# Nanobody substitutions at the interface with a BlaI/MecI/CopY family regulator

## The starting design

The starting design was a nanobody directed against a BlaI/MecI/CopY family transcriptional regulator from unclassified Lachnospiraceae. All structures and binding effects described here were predicted by computation, not measured in a laboratory.

Target sequence, possibly one domain of the protein: MEHEKLFEGEYRFMQVIWENAPVNSGRLVELCDKAFGWKKSTTYTMIKKMTEKGYIENNNATISVLIGRDQAEKEATVDFVDKTFGGSFFDMFAAFYGGKKISEEEALELKKLIDEYKEK

Starting nanobody sequence: QVQLVESGGGLVQAGGSLRLSCVVSGSISYIYAAGWYRQAPGKQRELVAAIPGPSITLYVDSVKGRFTISKDNAKKTVYLQMNSLKPEDTADYFCNLYVDSGGIRQVWGQGTQVTVSS

A model of the two together, with the target as the first chain:
Amino acid sequence: MEHEKLFEGEYRFMQVIWENAPVNSGRLVELCDKAFGWKKSTTYTMIKKMTEKGYIENNNATISVLIGRDQAEKEATVDFVDKTFGGSFFDMFAAFYGGKKISEEEALELKKLIDEYKEK
Amino acid sequence: QVQLVESGGGLVQAGGSLRLSCVVSGSISYIYAAGWYRQAPGKQRELVAAIPGPSITLYVDSVKGRFTISKDNAKKTVYLQMNSLKPEDTADYFCNLYVDSGGIRQVWGQGTQVTVSS
């Protein structure tokens, strides 16, 4: 396991970082105050937390990204499937079709999508 | 509470375009998955397009090449761009999202009517 997954407030925080990094920690404080109304201390606590979780690094108050948005979003999708569909990507995709019979062509496309989630 | 507000429907001539929007109201941190569905008079609701995850889209055959689904987490909005509209696209269109709002929640919109005249 390379890192813990992001929780709701942590994900919101990382959105700001992904849009602005590399970014000075003082500037990040300003951005989080504007976006969320966070106090300076809250933002610094979150910087420390995301550094410990391996999502970012802080070098002389410069914040840079270690885990990109695409990687984190893939992991969020896996967690979503685990919690909502019991880990079954097929059940997740089938839910979108609402019980409609899936054609052979649709089944092949779903297999490709499932393989992409599992490989990436 | 989390609600979805759909807009962009209306009357359009065949061959025309519409862009549907589905805006999340309330506090969310992420849209996990999204779908647009439609229901024509006397028919069951059917899938039109979906985003099951990042960089992955699904379209039913009847709309491939004409419709485009997209998601903007920063704006908490999901779109359906509908081009080359046909009378058979006439329906009520509904968005359905799975969002992170203190946990995973599935939310439906109330629908927006699309009418395509010949």

Residues are numbered sequentially along each chain, not by an antibody scheme, and every substitution was in the binder.

The nanobody sat against a largely helical surface. Its CDR1 loop met target Glu8, Tyr11, Ala76 and Phe80, while CDR2 covered target Phe93, Phe96 and Tyr97 and reached Leu110, Leu113 and Tyr117. CDR3 lay against target Phe80, Lys83 and Phe85. In the framework, Tyr37 hydrogen-bonded to the backbone of target Phe96, and Lys64 formed a salt bridge with target Glu109.

## The aromatic face

Trial 1 put asparagine in place of both Tyr32, which packed on target Ala76 and Phe80, and Ser101, which had no steady contact. Judged against the starting design, the pair conferred greatly diminished predicted binding. No reliable pose emerged. Losing the ring beside target Phe80 was a plausible cause, although the substitutions were not separated.

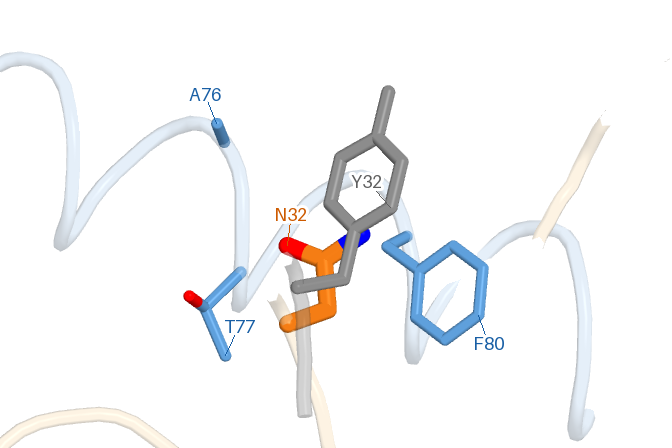
Asparagine (orange) in place of Tyr32 (gray), with target Ala76, Thr77 and Phe80 in blue. Each close-up shows one of several predicted models, with close polar atoms joined by dashes; a bond that most other predictions lack is treated as absent in the text.

Trial 2 combined methionine in place of Leu58, which touched target Phe93, Tyr97 and Leu110, with leucine in place of Tyr98, which touched target Phe80 and Phe85. Modelled with the target, the variant was seemingly a much weaker binder. It could not be placed with confidence. Both replacements were hydrophobic, suggesting that shape also mattered at one or both sites.

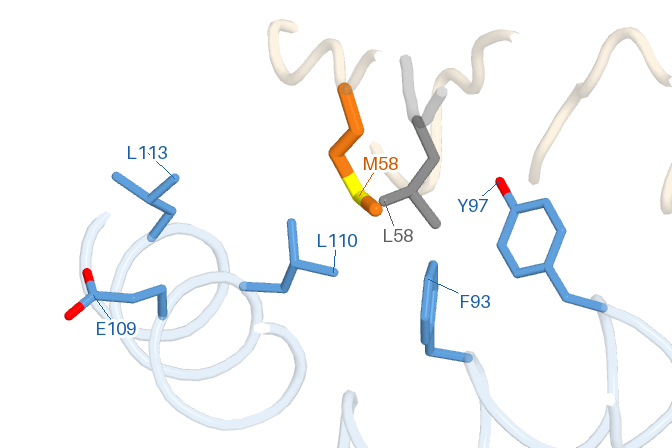
Methionine in place of Leu58, near target Phe93, Tyr97 and Leu110.

Trial 3 placed phenylalanine in place of Pro52, a CDR2 residue resting on target Phe93 and Phe96. The prediction was that this variant, taken alone, may well bind more tightly, and it became the best design so far. The ring kept both partners and added target Met92, probably filling hydrophobic space beyond proline's reach. Framework Lys71 gained a salt bridge and Asn73 a hydrogen bond, both to target Glu73, while contacts with target Leu113 and Lys83 lapsed.

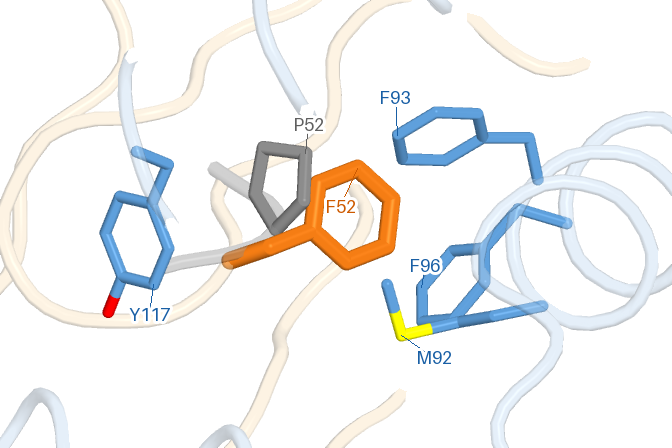
Phenylalanine in place of Pro52, among target Met92, Phe93, Phe96 and Tyr117.

## The CDR1 edge and the CDR2 patch

Trial 4 introduced glycine in place of Ser27, which grazed target Glu8, and glutamate in place of Ser29, which now hydrogen-bonded to that residue's backbone. The pair weakened predicted binding. Glu29 formed a salt bridge with target Lys5 and packed on target Phe7 and Glu8, but the backbone bond was gone. The salt bridge may not have repaid that loss, or the added flexibility of Gly27, which still only grazed the target.

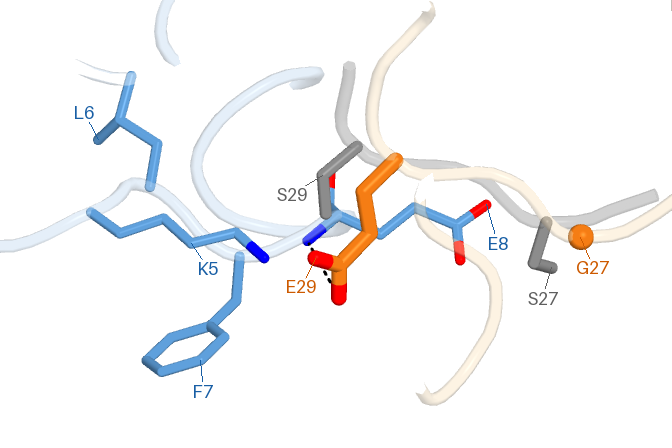
Glutamate in place of Ser29 and glycine in place of Ser27, near target Lys5, Phe7 and Glu8.

Trial 5 used threonine in place of Ser29, the partner of the target Glu8 backbone, and leucine in place of Tyr30, which lay on target Tyr11, Glu73 and Ala76. With this pair, the best design so far was predicted to be outperformed, and both substitutions were carried forward. Thr29 kept the backbone bond and packed on target Glu8 and Tyr11, Leu30 touched only target Tyr11, and Ser27 gained a hydrogen bond to target Glu8. Threonine's extra methyl group and the smaller leucine may together have seated the loop better.

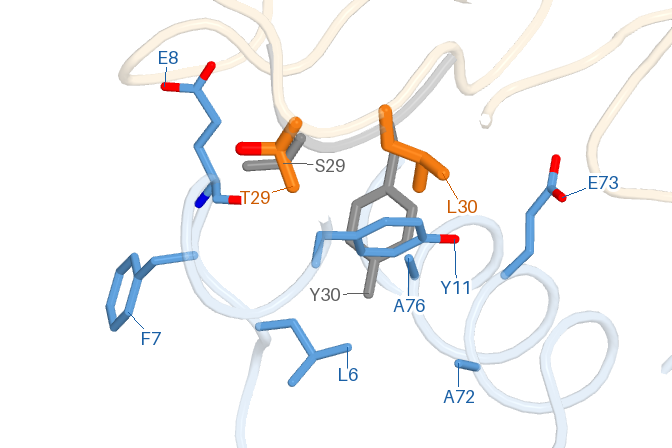
Leucine in place of Tyr30 and threonine in place of Ser29, near target Glu8, Tyr11, Glu73 and Ala76.

Trial 6 tested isoleucine in place of Leu58, then packed on target Phe93 and Leu110. In comparison to the best design so far, the variant showed essentially no change in predicted affinity and was not kept. Ile58 touched target Tyr97 instead, apparently trading one hydrophobic fit for a comparable one.

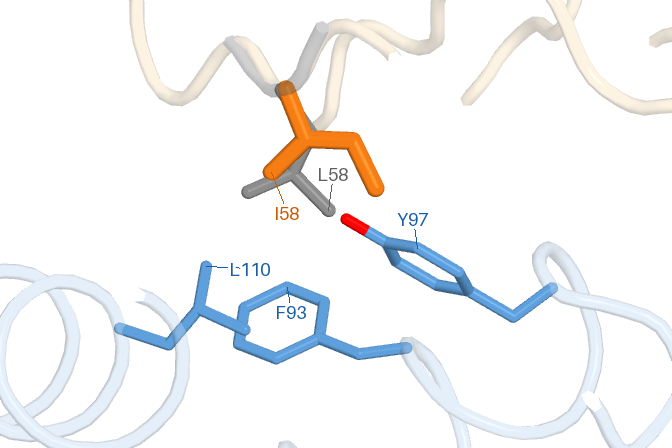
Isoleucine in place of Leu58, beside target Phe93, Tyr97 and Leu110.

Trial 7 put tyrosine in place of Leu30, isoleucine in place of Phe52 and alanine in place of Leu58. The old residues touched, respectively, target Tyr11; Met92, Phe93 and Phe96; and Phe93 and Leu110. Judged against the best design so far, the set conferred diminished predicted binding. Tyr30 added target Ala76, Ile52 exchanged target Phe96 for Phe89, and Ala58 lost target Leu110. The smaller CDR2 side chains may have left the hydrophobic patch underfilled.

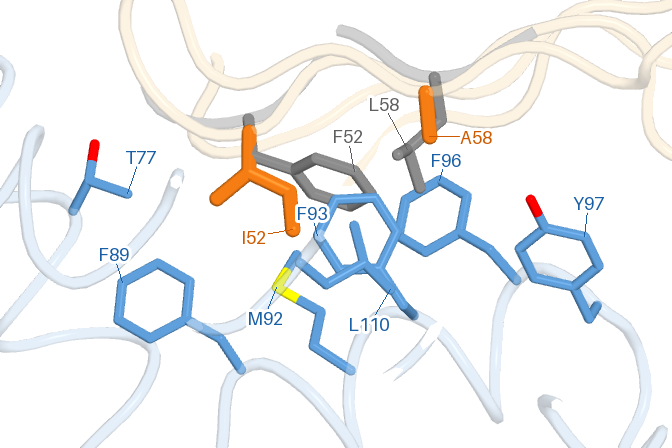
Isoleucine in place of Phe52 and alanine in place of Leu58, near target Phe89, Met92, Phe93, Phe96 and Leu110.

Trial 8 tested aspartate in place of Ser27, which hydrogen-bonded to target Glu8. The modelled variant was seemingly a weaker binder. Asp27 exchanged that bond for a salt bridge with target Arg12. In this setting, the bridge may not have offset the lost bond and the negative charge brought near target Glu8.

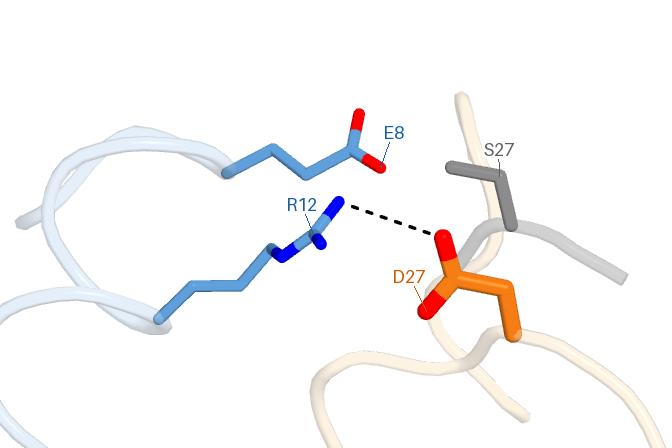
Aspartate in place of Ser27, with target Glu8 and Arg12.

## The loops around the core

Trial 9 combined arginine in place of Ile28, leucine in place of Tyr59 and arginine in place of Asp100. Ile28 only brushed target Glu8, Tyr59 had no steady partner, and Asp100 formed a salt bridge with target Lys5. The prediction was that this variant may well bind far less tightly. Arg28 and Leu59 added no firm contact, Arg100 hydrogen-bonded to the backbone of target Lys83, and CDR1 lost contacts with target Glu8 and Tyr11. The charge reversal may have unsettled the pose, though it was not isolated.

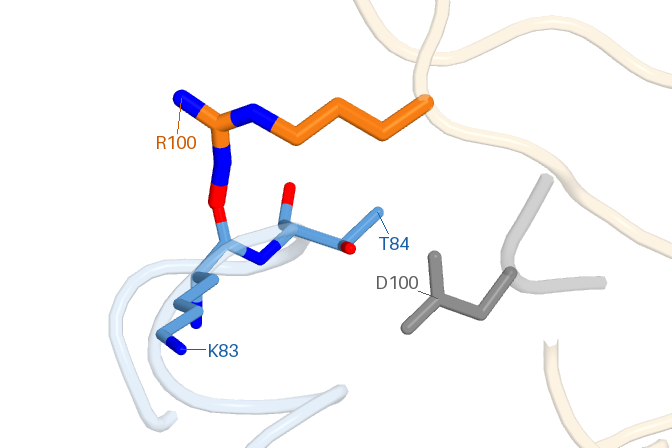
Arginine in place of Asp100 near target Lys83 and Thr84, with the old binder laid onto the new pose.

Trial 10 placed leucine in place of Gly53, a CDR2 residue in marginal contact with target Glu73, Thr77 and Tyr117. This substitution greatly weakened predicted binding. Leu53 packed on target Lys74 and Thr77, but neighbouring Pro54 lost target Asp70 and Glu73, and Tyr37 lost its packing on target Phe96. The loop probably needed glycine's small size or backbone freedom to lie close.

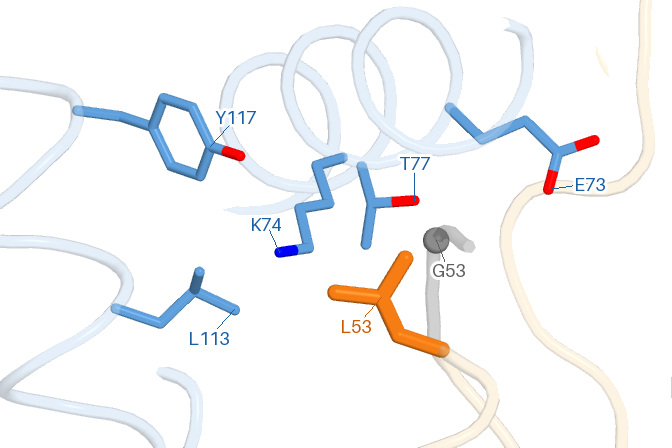
Leucine in place of Gly53, near target Glu73, Lys74, Thr77 and Tyr117.

Trial 11 introduced aspartate in place of Thr29, arginine in place of Leu30 and tyrosine in place of Leu58. Thr29 touched target Glu8 and Tyr11, Leu30 touched target Tyr11, and Leu58 touched target Phe93 and Leu110. Against this set, the best design so far was predicted to remain much the better binder. Asp29 kept the backbone bond but brought like charge close to target Glu8, and Arg30 added target Ala76. Tyr58 gained target Tyr97 and Glu106 but lost Leu110, while other CDR2 contacts fell away. Repulsion and crowding could both have contributed.

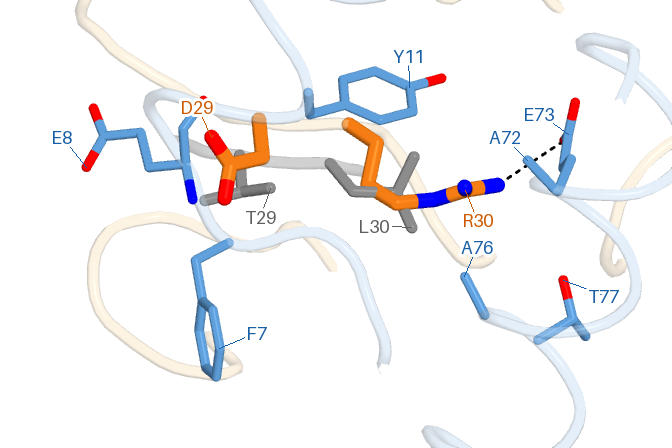
Aspartate in place of Thr29 and arginine in place of Leu30, near target Glu8, Tyr11 and Ala76.

Trial 12 tested arginine in place of Ser101, a CDR3 residue without a steady partner. In comparison to the best design so far, the variant showed a loss of predicted affinity. Arg101 found no steady partner either, so the contacts did not explain the result.

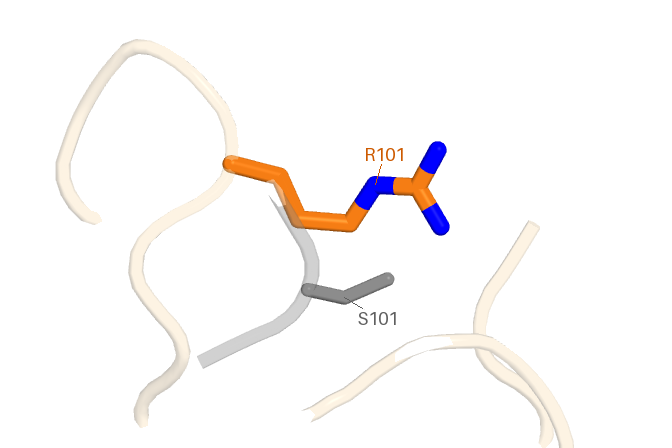
Arginine in place of Ser101, with the old binder laid onto the new pose and no target residue near enough to draw.

## The hydrophobic centre and its rim

Trial 13 paired isoleucine in place of Ala33, which touched target Phe80 and Phe96, with leucine in place of Phe52, which touched target Met92, Phe93 and Phe96. Judged against the best design so far, the pair conferred greatly diminished predicted binding. Ile33 added target Met92, but both Leu52 and nearby Ile56 lost target Phe93. Extra bulk at position 33 apparently could not stand in for the ring, and may itself have crowded the site.

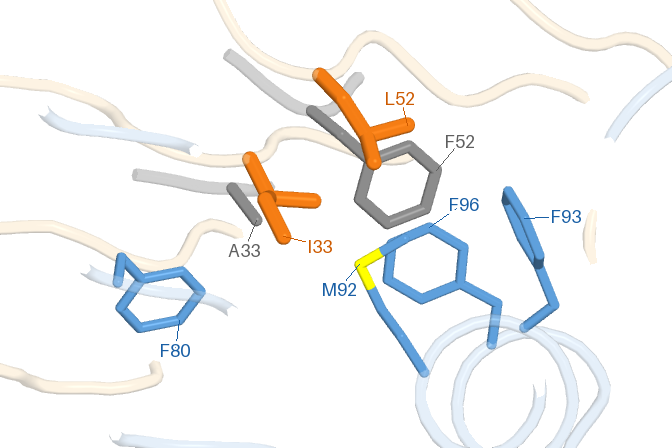
Leucine in place of Phe52 and isoleucine in place of Ala33, near target Phe80, Met92, Phe93 and Phe96.

Trial 14 used phenylalanine in place of Leu30, which rested on target Tyr11, and threonine in place of Ile56, which rested on target Phe93 and Tyr117. The modelled variant was seemingly a weaker binder. Phe30 added target Glu73 and Ala76, whereas Thr56 touched only target Leu113, and Pro54 lost target Tyr117. Reduced hydrophobic cover from CDR2 was one likely cost.

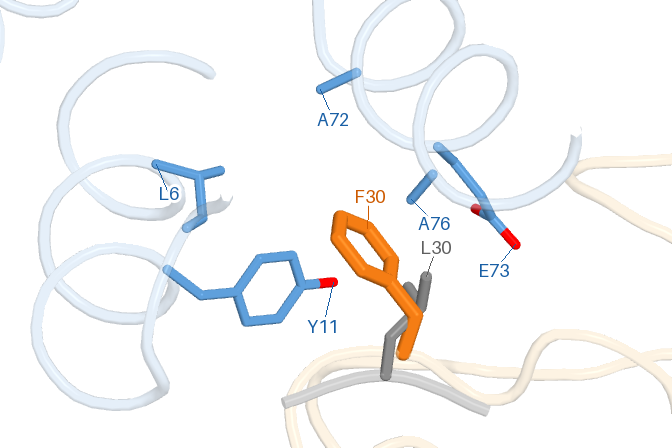
Phenylalanine in place of Leu30, near target Tyr11, Glu73 and Ala76.

Trial 15 put tyrosine in place of Phe52, arginine in place of Gly53 and tyrosine in place of Ile56. Phe52 sat on target Met92, Phe93 and Phe96, Gly53 skimmed target Glu73, Thr77 and Tyr117, and Ile56 met target Phe93 and Tyr117. The prediction was that this variant may well bind far less tightly. Tyr52 hydrogen-bonded to the backbone of target Thr77 but left Phe96, Arg53 packed on target Lys74, and Tyr56 exchanged target Phe93 for Leu113. As in trial 10, Pro54 lost target Asp70 and Glu73, suggesting that bulk at position 53 again displaced the loop.

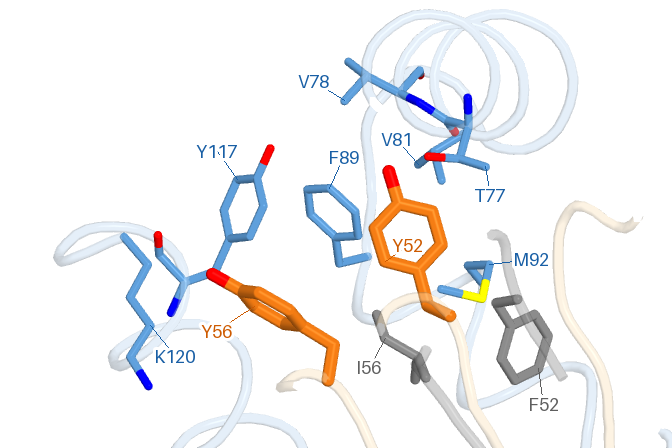
Tyrosine in place of both Phe52 and Ile56, near target Thr77, Val81, Phe89, Met92 and Tyr117.

Trial 16 combined phenylalanine in place of Ile28, which brushed target Glu8, with isoleucine in place of Tyr98, which packed on target Phe80, Phe85 and Phe96. The pair greatly weakened predicted binding. Phe28 had no steady partner, Ile98 lost target Phe85, and CDR2 lost contacts with target Phe93 and Phe96. Together with trial 2, this hinted that the phenylalanine cluster suited an aromatic residue at position 98.

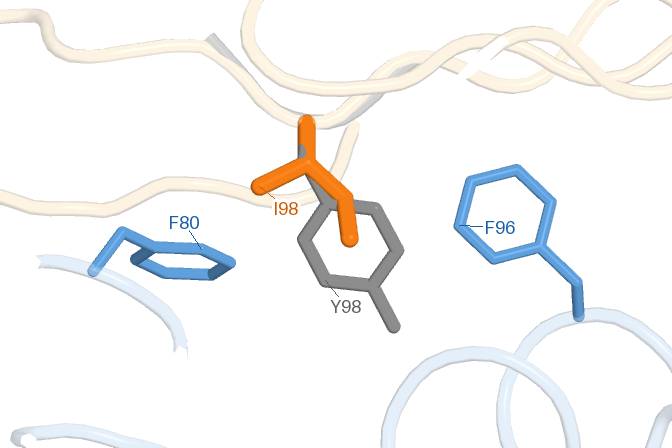
Isoleucine in place of Tyr98 near target Phe80 and Phe96, with the old binder laid onto the new pose.

Trial 17 introduced valine in place of Tyr32, asparagine in place of Ala34 and tryptophan in place of Asp100. Tyr32 packed on target Ala76 and Phe80, Ala34 grazed target Phe96, and Asp100 paired with target Lys5. Against this set, the best design so far was predicted to stay far ahead as a binder. No dependable pose was found. As in trial 1, the ring at position 32 had been removed, but the other substitutions could have shared the cost.

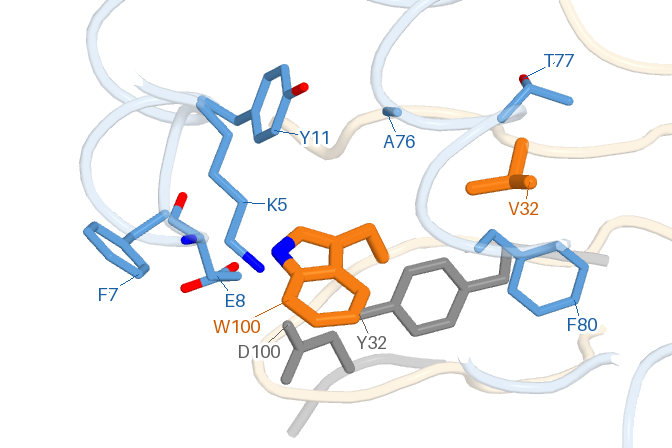
Valine in place of Tyr32 and tryptophan in place of Asp100, near target Lys5, Ala76 and Phe80.

Trial 18 put aspartate in place of Ser27, methionine in place of Gly35 and isoleucine in place of Leu58. Ser27 hydrogen-bonded to target Glu8, Gly35 scarcely reached target Phe96, and Leu58 packed on target Phe93 and Leu110. In comparison to the best design so far, the variant showed a gain in predicted affinity, and all three substitutions were kept. Asp27 paired with target Arg12, Met35 packed on target Phe96, and Ile58 covered target Phe93, Tyr97 and Leu110. Phe52 left target Phe96 and gained Thr77 and Phe80. Because Asp27 alone had been unfavorable and Ile58 neutral, Met35 may have helped by filling a gap, but it was never tested singly and the substitutions may have cooperated.

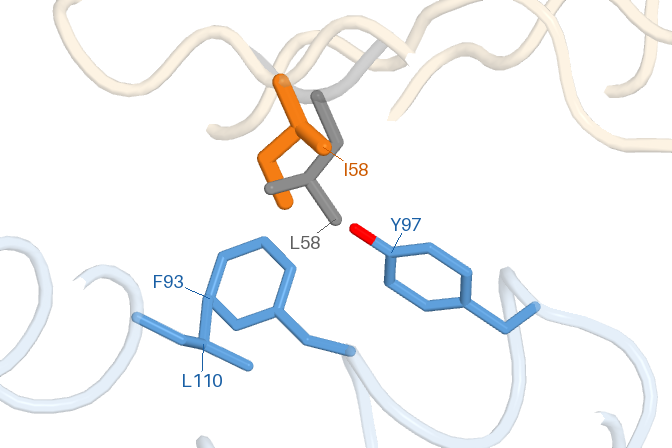
Isoleucine in place of Leu58, with target Phe93, Tyr97 and Leu110.

## The resulting complex

The trial 18 variant was the best overall, with a confidently modelled interface and far better predicted binding than the starting design. It carried Asp27, Thr29, Leu30, Met35, Phe52 and Ile58.

Final nanobody sequence: QVQLVESGGGLVQAGGSLRLSCVVSGDITLIYAAMWYRQAPGKQRELVAAIFGPSITIYVDSVKGRFTISKDNAKKTVYLQMNSLKPEDTADYFCNLYVDSGGIRQVWGQGTQVTVSS

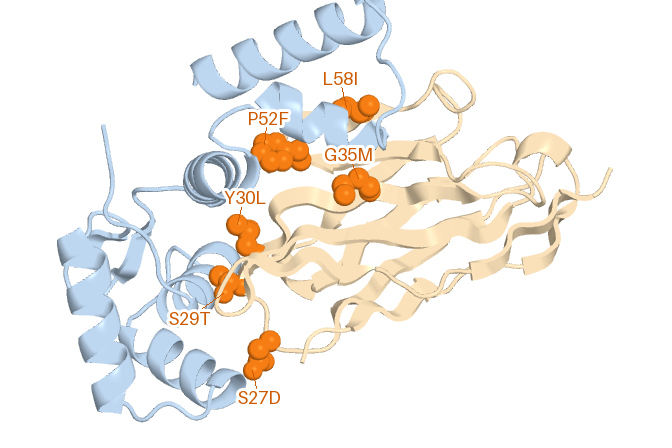
The whole final complex, with the target pale blue, the binder pale orange and side chains that differ from the start as orange spheres.

## What this target wants from a binder

The predictions favored close hydrophobic packing over the target's aromatic face. Binder Phe52, the only substitution to improve predicted binding by itself, ended among target Phe80, Val81, Phe89, Met92, Phe93 and Tyr117. Binder Ala33, Met35, Tyr37, Leu47 and Ala50 surrounded target Phe96. Ile56, with leucine or isoleucine at position 58, suited the adjoining patch around target Phe93. The rings of binder Tyr32 and Tyr98 appeared worth keeping against target Phe80, although that evidence came from combined substitutions.

At the rim, the predictions favored binder Thr29 together with Leu30, beside target Glu8, Tyr11 and Glu73. Framework Lys64 and Lys71 supplied positive partners for target Glu109 and Glu73, while binder Asp27 was favored only in combination.

The predictions argued against bulk at binder position 53 and arginine at 101. Less directly, they disfavored an acidic residue at 29, replacement of Asp100, and aliphatic residues or tyrosine at 52. A new salt bridge or hydrogen bond was not enough in itself, and often came at the expense of contacts already in place.